# Designing a minibinder against a Sel1 repeat family protein

The target is a Sel1 repeat family protein from Bacteroidota.

Target sequence: MITYNFSYAQVDLDKGLQAFDAKNYKQAFSTLKPYAEKGNCLAQYVIGFSYQYGLSVTTNDSLARHWLLLAAEQKQTNAMGPLAANLMSASDEQPDYIIKAYMWAVLAAEYLPSQRMASTRYVIKGYLKPEQLDAANKLIDEYKLKWKDKQNCPQ

Starting minibinder: MLSEDEAKKMLRRFLNAAKLLAEDEGDDDDTRKSLKKMLAKMLDEIFAVFSDEDFDEVLKEYFEE

Computed backbone of the complex, before any changes:
């Protein structure tokens, strides 16, 4: 029998996620923001997603990138594709962002394979110079090593 | 929320833009920069709207003609 030692923090997190699933975006954002600040990867994904697509908040690409990156760094696989697209868009002003855009697209395709992720990876690769591809491949190998035996952040 | 018709149009535009990327060796970077902005925005919409299963179904219909 599993113990029922749920903390109030766990119950509140679940309510925030349920609000997000029910498209109650204002409640989801206000409930989940403190958990994202404390490092919860699923909350970080939701907060980043909300800034990217304007769910109860004004869109903000810089804040979206911040929160999506924190989630992706914890192996939240659903954050990796949106993050890659965000970085690709930002690479007009920050050219080195294309390296990380490709890296996250490859990691997304590795850990959440689909035609959508493969297409994303292919498109972003078309904007890399050979030395940028080499740099991205080094980062990809570093993440795969760091994440050896690490479970994905839950969806 | 996109209708099925709007989703097919968006995906067709994405595939056409990706094809232009693969084939276009254009003389200036402004064309490639404009295409990159379009592709990035379409990727955002694709990640906002489609599950992987929905994406695959629309792709299959698109390529079956």
């Amino acid at each position: 029998m599993i113990t029922y030692n749920f903390s109030y923090a766990q119950v509140d997190l679940d309510k925030g996620l349920q609000a997000f699933d029910a498209k109650n975006y204002k409640q989801a954002f206000s409930t989940l923001k403190p958990y994202a600040e404390k490092g919860n990867c699923l909350a970080q994904y939701v907060i980043g997603f909300s800034y990217q697509y304007g769910l109860s908040v004004t869109t903000n690409d810089s804040l979206a990138r911040h929160w999506l990156l924190l989630a992706a760094e914890q192996k939240q696989t659903n954050a990796m594709g949106p993050l890659a697209a965000n970085l690709m868009s930002a690479s007009d002003e920050q050219p080195d962002y294309i390296i990380k855009a490709y890296m996250w697209a490859v990691l997304a395709a590795e850990y959440l394979p689909s035609q959508r992720m493969a297409s994303t990876r292919y498109v972003i690769k078309g904007y890399l110079k050979p030395e940028q591809l080499d740099a991205a491949n080094k980062l990809i190998d570093e993440y795969k090593l760091k994440w050896k035996d690490k479970q994905n952040c839950p969806q | 929320m996109l209708s099925e018709d709007e989703a097919k149009k968006m995906l067709r535009r994405f595939l056409n833009a990706a094809k232009l990327l693969a084939e276009d060796e254009g003389d200036d970077d402004d064309t490639r920069k404009s295409l990159k902005k379009m592709l990035a925005k379409m990727l955002d919409e694709i990640f906002a709207v489609f599950s992987d299963e929905d994406f695959d179904e629309v792709l299959k219909e698109y390529f079956e003609e």

All structures and effects described here come from computation, and none has been measured by experiment.

## Candidate 1: L39→Y

The L39→Y mutant should bind the target far less avidly than the starting design. L39, in the binder's second helix, rests against the target's V123. With tyrosine, the complex cannot be modelled reliably, perhaps because this nonpolar contact leaves little room for a ring and hydroxyl.

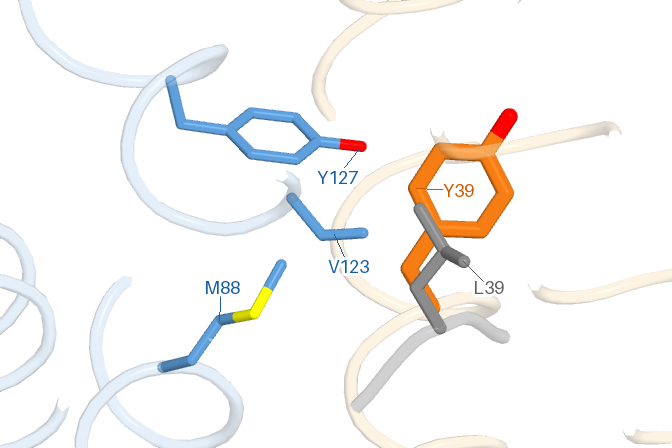
L39→Y beside the target's M88, V123 and Y127, with the old side chain gray, the new one orange and target residues blue. Dashes in these pictures mark polar contacts in a single prediction; the text goes by what most predictions agree on, which may be fewer bonds.

## Candidate 2: L21→Y

Adding L21→Y to the binder is predicted to weaken binding. From the first helix, L21 meets the target's V123 and Y127. The variant's placement is uncertain, but leucine may simply fit this hydrophobic surface better than the larger tyrosine.

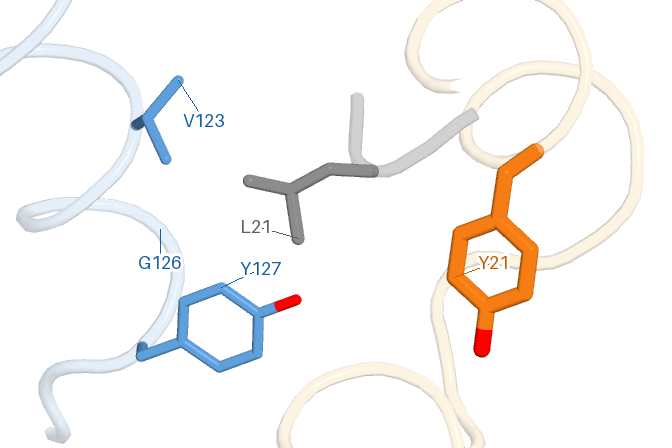
L21→Y, laid onto the earlier design's pose, near the target's V123, G126 and Y127.

## Candidate 3: D44→P

When it comes to D44→P, predicted binding gets worse. D44, in the second helix, hydrogen-bonds to the target's Q52 and touches Y53, with which it also forms a backbone hydrogen bond. No dependable arrangement emerges with proline, which lacks an amide hydrogen and may distort the helix.

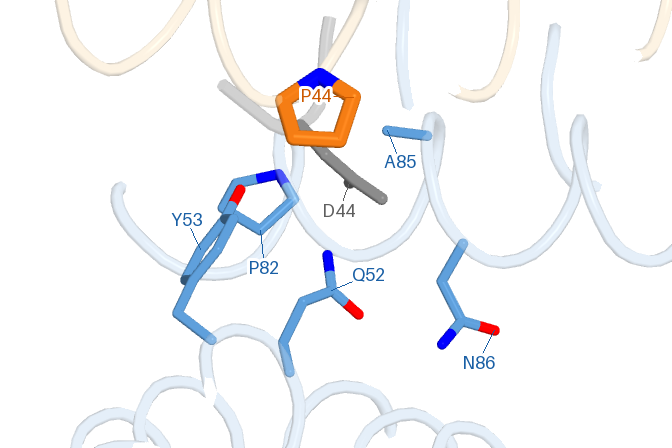
D44→P with the target's Q52, Y53, P82, A85 and N86.

## Candidate 4: F47→L

F47→L may render the binder much less potent in the modelled complex. The ring of F47, late in the second helix, nestles among the target's G81, P82, R116, M117 and T120. Leucine keeps the hydrophobic character, yet the variant cannot be positioned with confidence, suggesting that hydrophobicity alone is not enough.

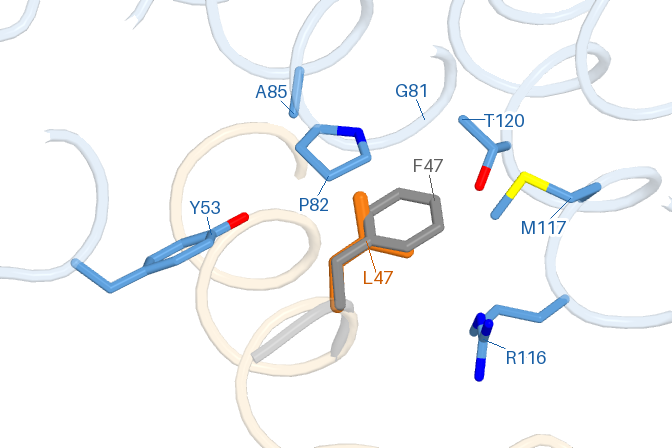
F47→L among the target's G81, P82, R116, M117 and T120.

## Candidate 5: A48→P

The A48→P mutant is expected to bind far less avidly than the starting design, still the current lead. A48 lies against the target's Y53 at the end of the second helix. The variant has no clear binding mode, possibly because proline disrupts the turn that also carries the binder's F47.

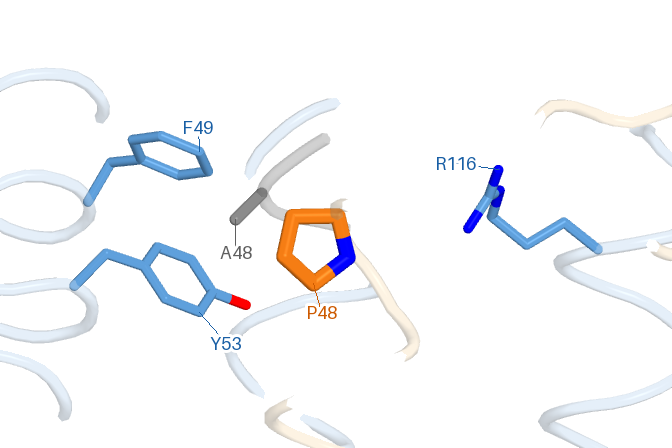
A48→P near the target's F49, Y53 and R116.

## Candidate 6: A18→K

Adding A18→K should make predicted binding tighter. From the first helix, alanine only grazes the target's V123. Lysine lies along Y122 and V123 and hydrogen-bonds to S119, so its hydrocarbon stem and polar tip both seem useful. The binder's L43 also reaches V123, although its R32 loses a backbone hydrogen bond to Y127. This candidate becomes the current lead.

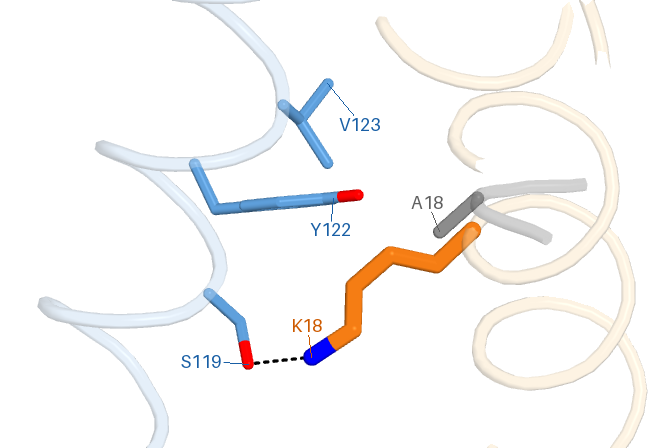
A18→K with the target's S119, Y122 and V123.

## Candidate 7: F14→Y

With F14→Y, computed binding gets much worse than in the current lead. F14, in the first helix, covers the target's S119 and V123. Tyrosine adds only a hydroxyl, yet the binder's placement becomes unreliable. The hydroxyl may crowd its neighbours or be buried without a partner.

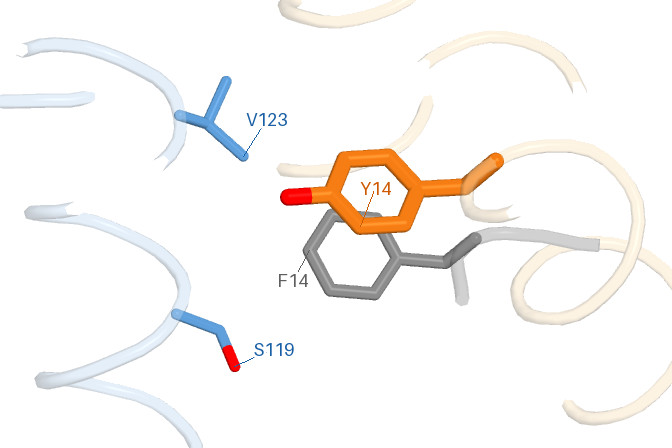
F14→Y beside the target's S119 and V123.

## Candidate 8: F14→T

F14→T is predicted to leave the binder far less potent than the current lead. Again no trustworthy complex results, and threonine is probably too short to cover the target's S119 and V123. Together, the two substitutions suggest a need for phenylalanine's size and wholly nonpolar surface.

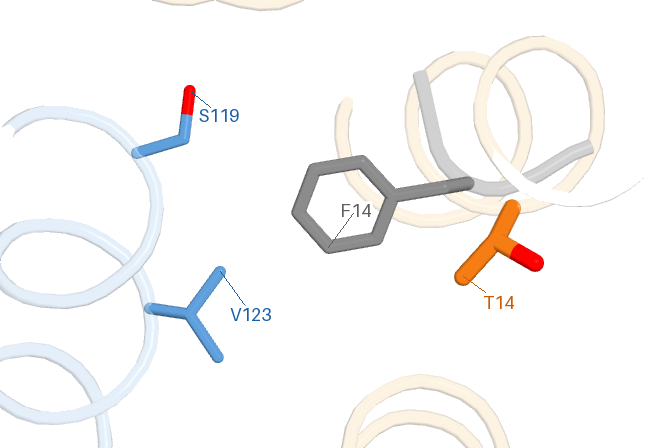
F14→T, laid onto the earlier design's pose, beside the target's S119 and V123.

## Candidate 9: D44→K

The D44→K mutant should bind more avidly than the current lead. Lysine gives up aspartate's hydrogen bond to the target's Q52, but runs along Q52 and A85, makes a backbone hydrogen bond with Y53 and forms a salt bridge with D61. A long, positive side chain plausibly suits a site with an acid within reach. The change joins K18 in the lead.

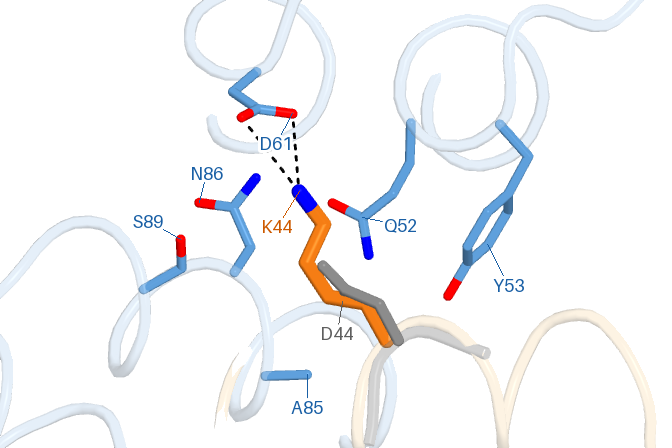
D44→K with the target's Q52, Y53, D61 and A85.

## Candidate 10: F50→E

Adding F50→E is expected to make binding much weaker. F50, in the loop after the second helix, forms a backbone hydrogen bond with the target's R116. Glutamate pairs with the target's K23 instead, while the binder's I46 and V49 take up backbone bonds to R116 and its L43 reaches I124. Meanwhile, the binder's F14 leaves S119 and V123, and its K18 loses the bond to S119. The new contacts apparently cannot repay this loosening of the first helix.

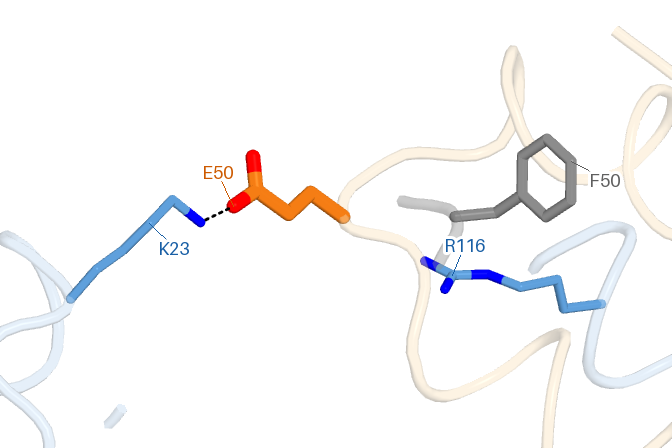
F50→E with the target's K23 and R116.

## Candidate 11: L43→T

When it comes to L43→T, modelled binding gets worse. L43, midway along the second helix, touches the target's T120 and V123. Threonine keeps T120 and finds A85 but loses V123, and the binder's R32 slips off Y127. A shorter, more polar side chain probably fills this space less well.

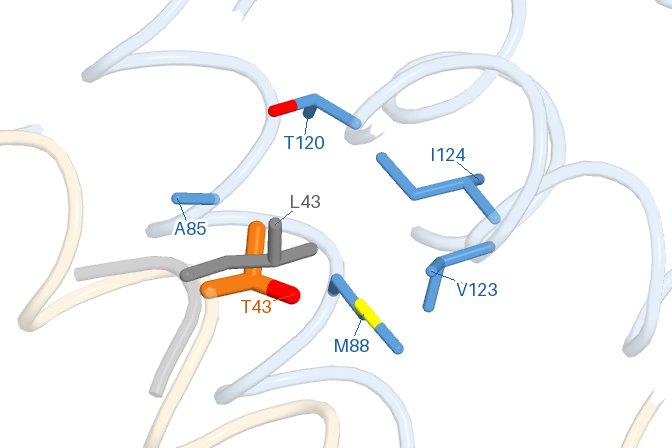
L43→T among the target's A85, M88, T120, V123 and I124.

## Candidate 12: F47→K

F47→K should render the binder far less potent than the current lead. The model finds no convincing way to seat it. Lysine would put a positive charge in the largely nonpolar pocket around the target's P82 and M117, next to the like charge of R116.

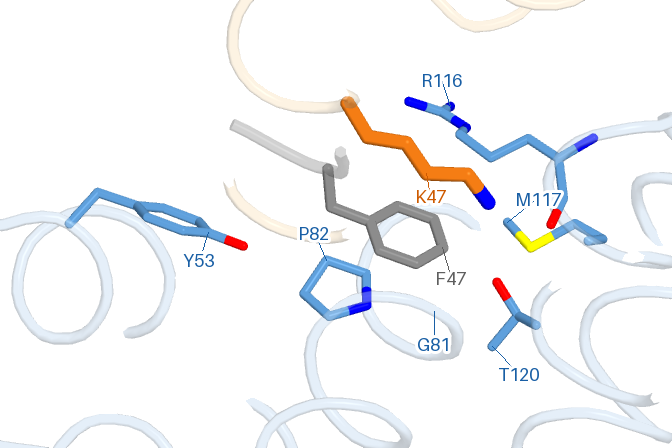
F47→K, laid onto the earlier design's pose, among the target's G81, P82, R116, M117 and T120.

## Candidate 13: K36→M

The K36→M mutant is predicted to bind far less avidly than the current lead. K36, in the second helix, hydrogen-bonds to the target's S91 and forms a salt bridge with D92. Methionine loses both, though it keeps the contact and backbone bond with Y127 and adds M88.

Elsewhere, the binder's K37 pairs with D92, its L43 reaches I124 and its F55 reaches S119, while its R32 leaves Y127. The charged tip at position 36 seems to matter more than these gains.

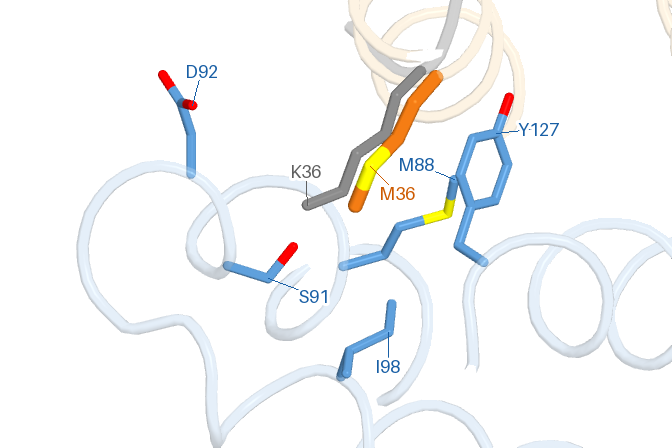
K36→M with the target's M88, S91, D92 and Y127.

## Candidate 14: F47→R

Adding F47→R is expected to weaken binding greatly. Like lysine, arginine leaves the complex poorly defined. Its positive charge is probably costly to bury in the pocket that phenylalanine fills, beside the target's R116.

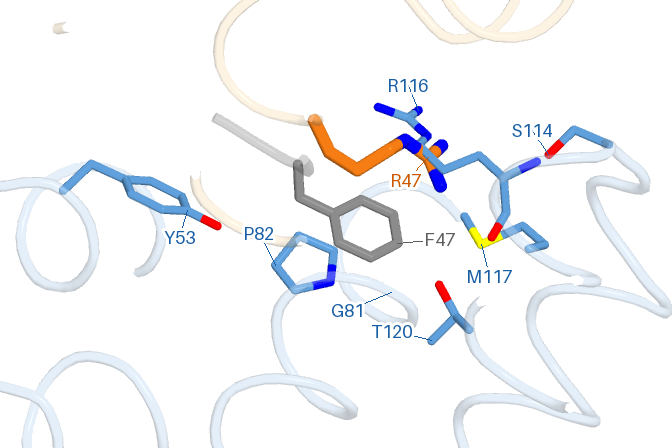
F47→R, laid onto the earlier design's pose, among the target's G81, P82, R116, M117 and T120.

## Candidate 15: D24→G

With D24→G, predicted binding gets better. Neither residue, in the loop after the first helix, touches the target consistently. However, the binder's L43 now reaches the target's I124, and its I46 gains a backbone hydrogen bond to R116. Glycine may let the helices settle differently, but both contacts also appear in a candidate predicted to be weaker, so they do not fully explain the gain. G24 joins K18 and K44 in the lead.

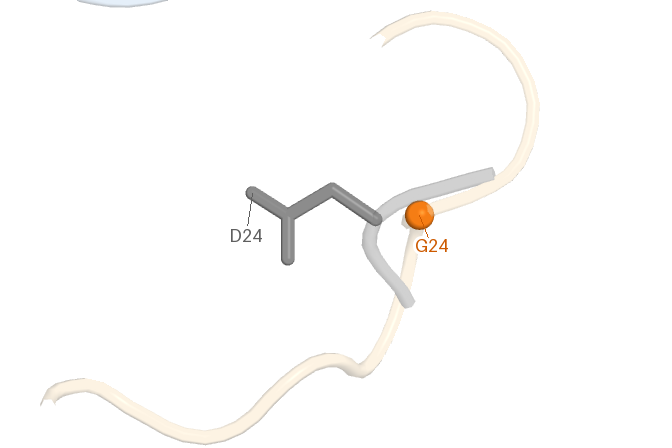
D24→G, with no target residue close enough to be drawn.

## Candidate 16: F47→V

F47→V may leave the binder about as potent as the current lead in the modelled complex. Valine keeps phenylalanine's contacts with the target's G81, P82, M117 and T120 and meets R116 through a backbone hydrogen bond, while the binder's A48 gains F49. An aromatic ring therefore seems dispensable. The contacts do not explain why valine is tolerated and leucine is not, and the two are tried in different leads. F47 stays.

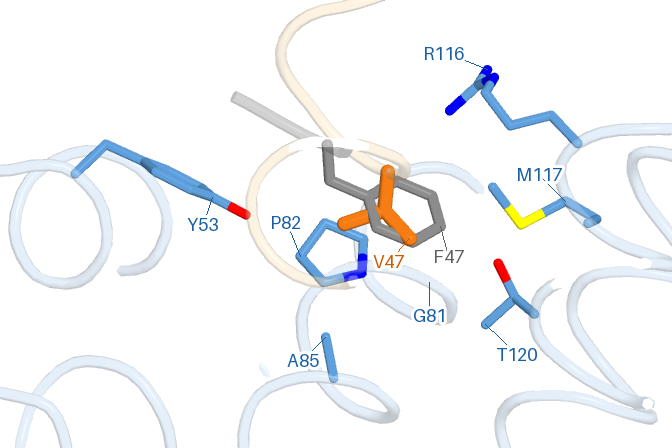
F47→V among the target's G81, P82, R116, M117 and T120.

## Candidate 17: L35→Q

The L35→Q mutant should bind less avidly than the current lead. Both side chains, in the second helix, only brush the target's Y127. The losses fall elsewhere: the binder's R32 leaves Y127, and its I46 loses the backbone bond to R116. Leucine may help by supporting the binder's own fold.

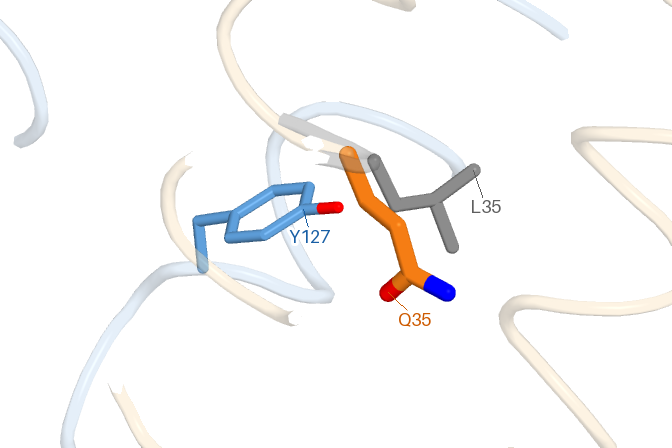
L35→Q near the target's Y127.

## Candidate 18: I46→F

Adding I46→F makes computed binding much weaker. I46, in the second helix, lies against the target's R116 and forms a backbone hydrogen bond with it, whereas phenylalanine hardly meets R116. The binder's R32 regains its backbone bond to Y127, but its L39 loses Y127 and its L43 loses I124. The bulkier ring may shift the helix.

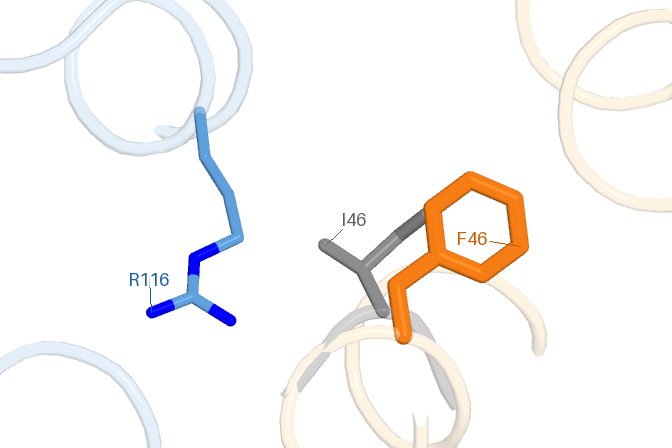
I46→F beside the target's R116.

## The final design

The best design combines A18→K, D24→G and D44→K. It is predicted to bind far better than the starting design, and its interface is modelled with confidence.

Final sequence: MLSEDEAKKMLRRFLNAKKLLAEGEGDDDDTRKSLKKMLAKMLKEIFAVFSDEDFDEVLKEYFEE

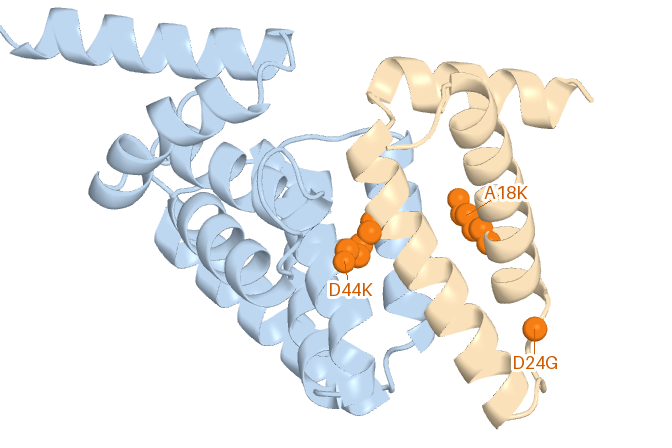
The whole final complex, with the target pale blue, the binder pale orange and the side chains that differ from the start as orange spheres.

## What this target wants from a binder

The predictions favor a closely fitted hydrophobic centre. The binder's F14, L21, L39 and L43 gather around the target's V123, with L21 and L39 also meeting Y127. Isoleucine suits binder position 46 against the target's R116, and phenylalanine or valine suits position 47 in the pocket by P82 and M117.

Around this centre, they favor lysines with specific partners: the binder's K18 with the target's S119, K36 with S91 and D92, and K44 with D61. Glycine at binder position 24, leucine at 35 and phenylalanine at 50 seem to help largely indirectly. The third helix contacts the target's S114, Q115 and R116, but its preferences are untested.

The models argue against tyrosine at binder positions 14, 21 and 39, threonine at 14 and 43, and proline at 44 and 48. They also disfavor phenylalanine at 46, leucine or a positive charge at 47, glutamine at 35, glutamate at 50, and trading the charge at 36 for a nonpolar side chain.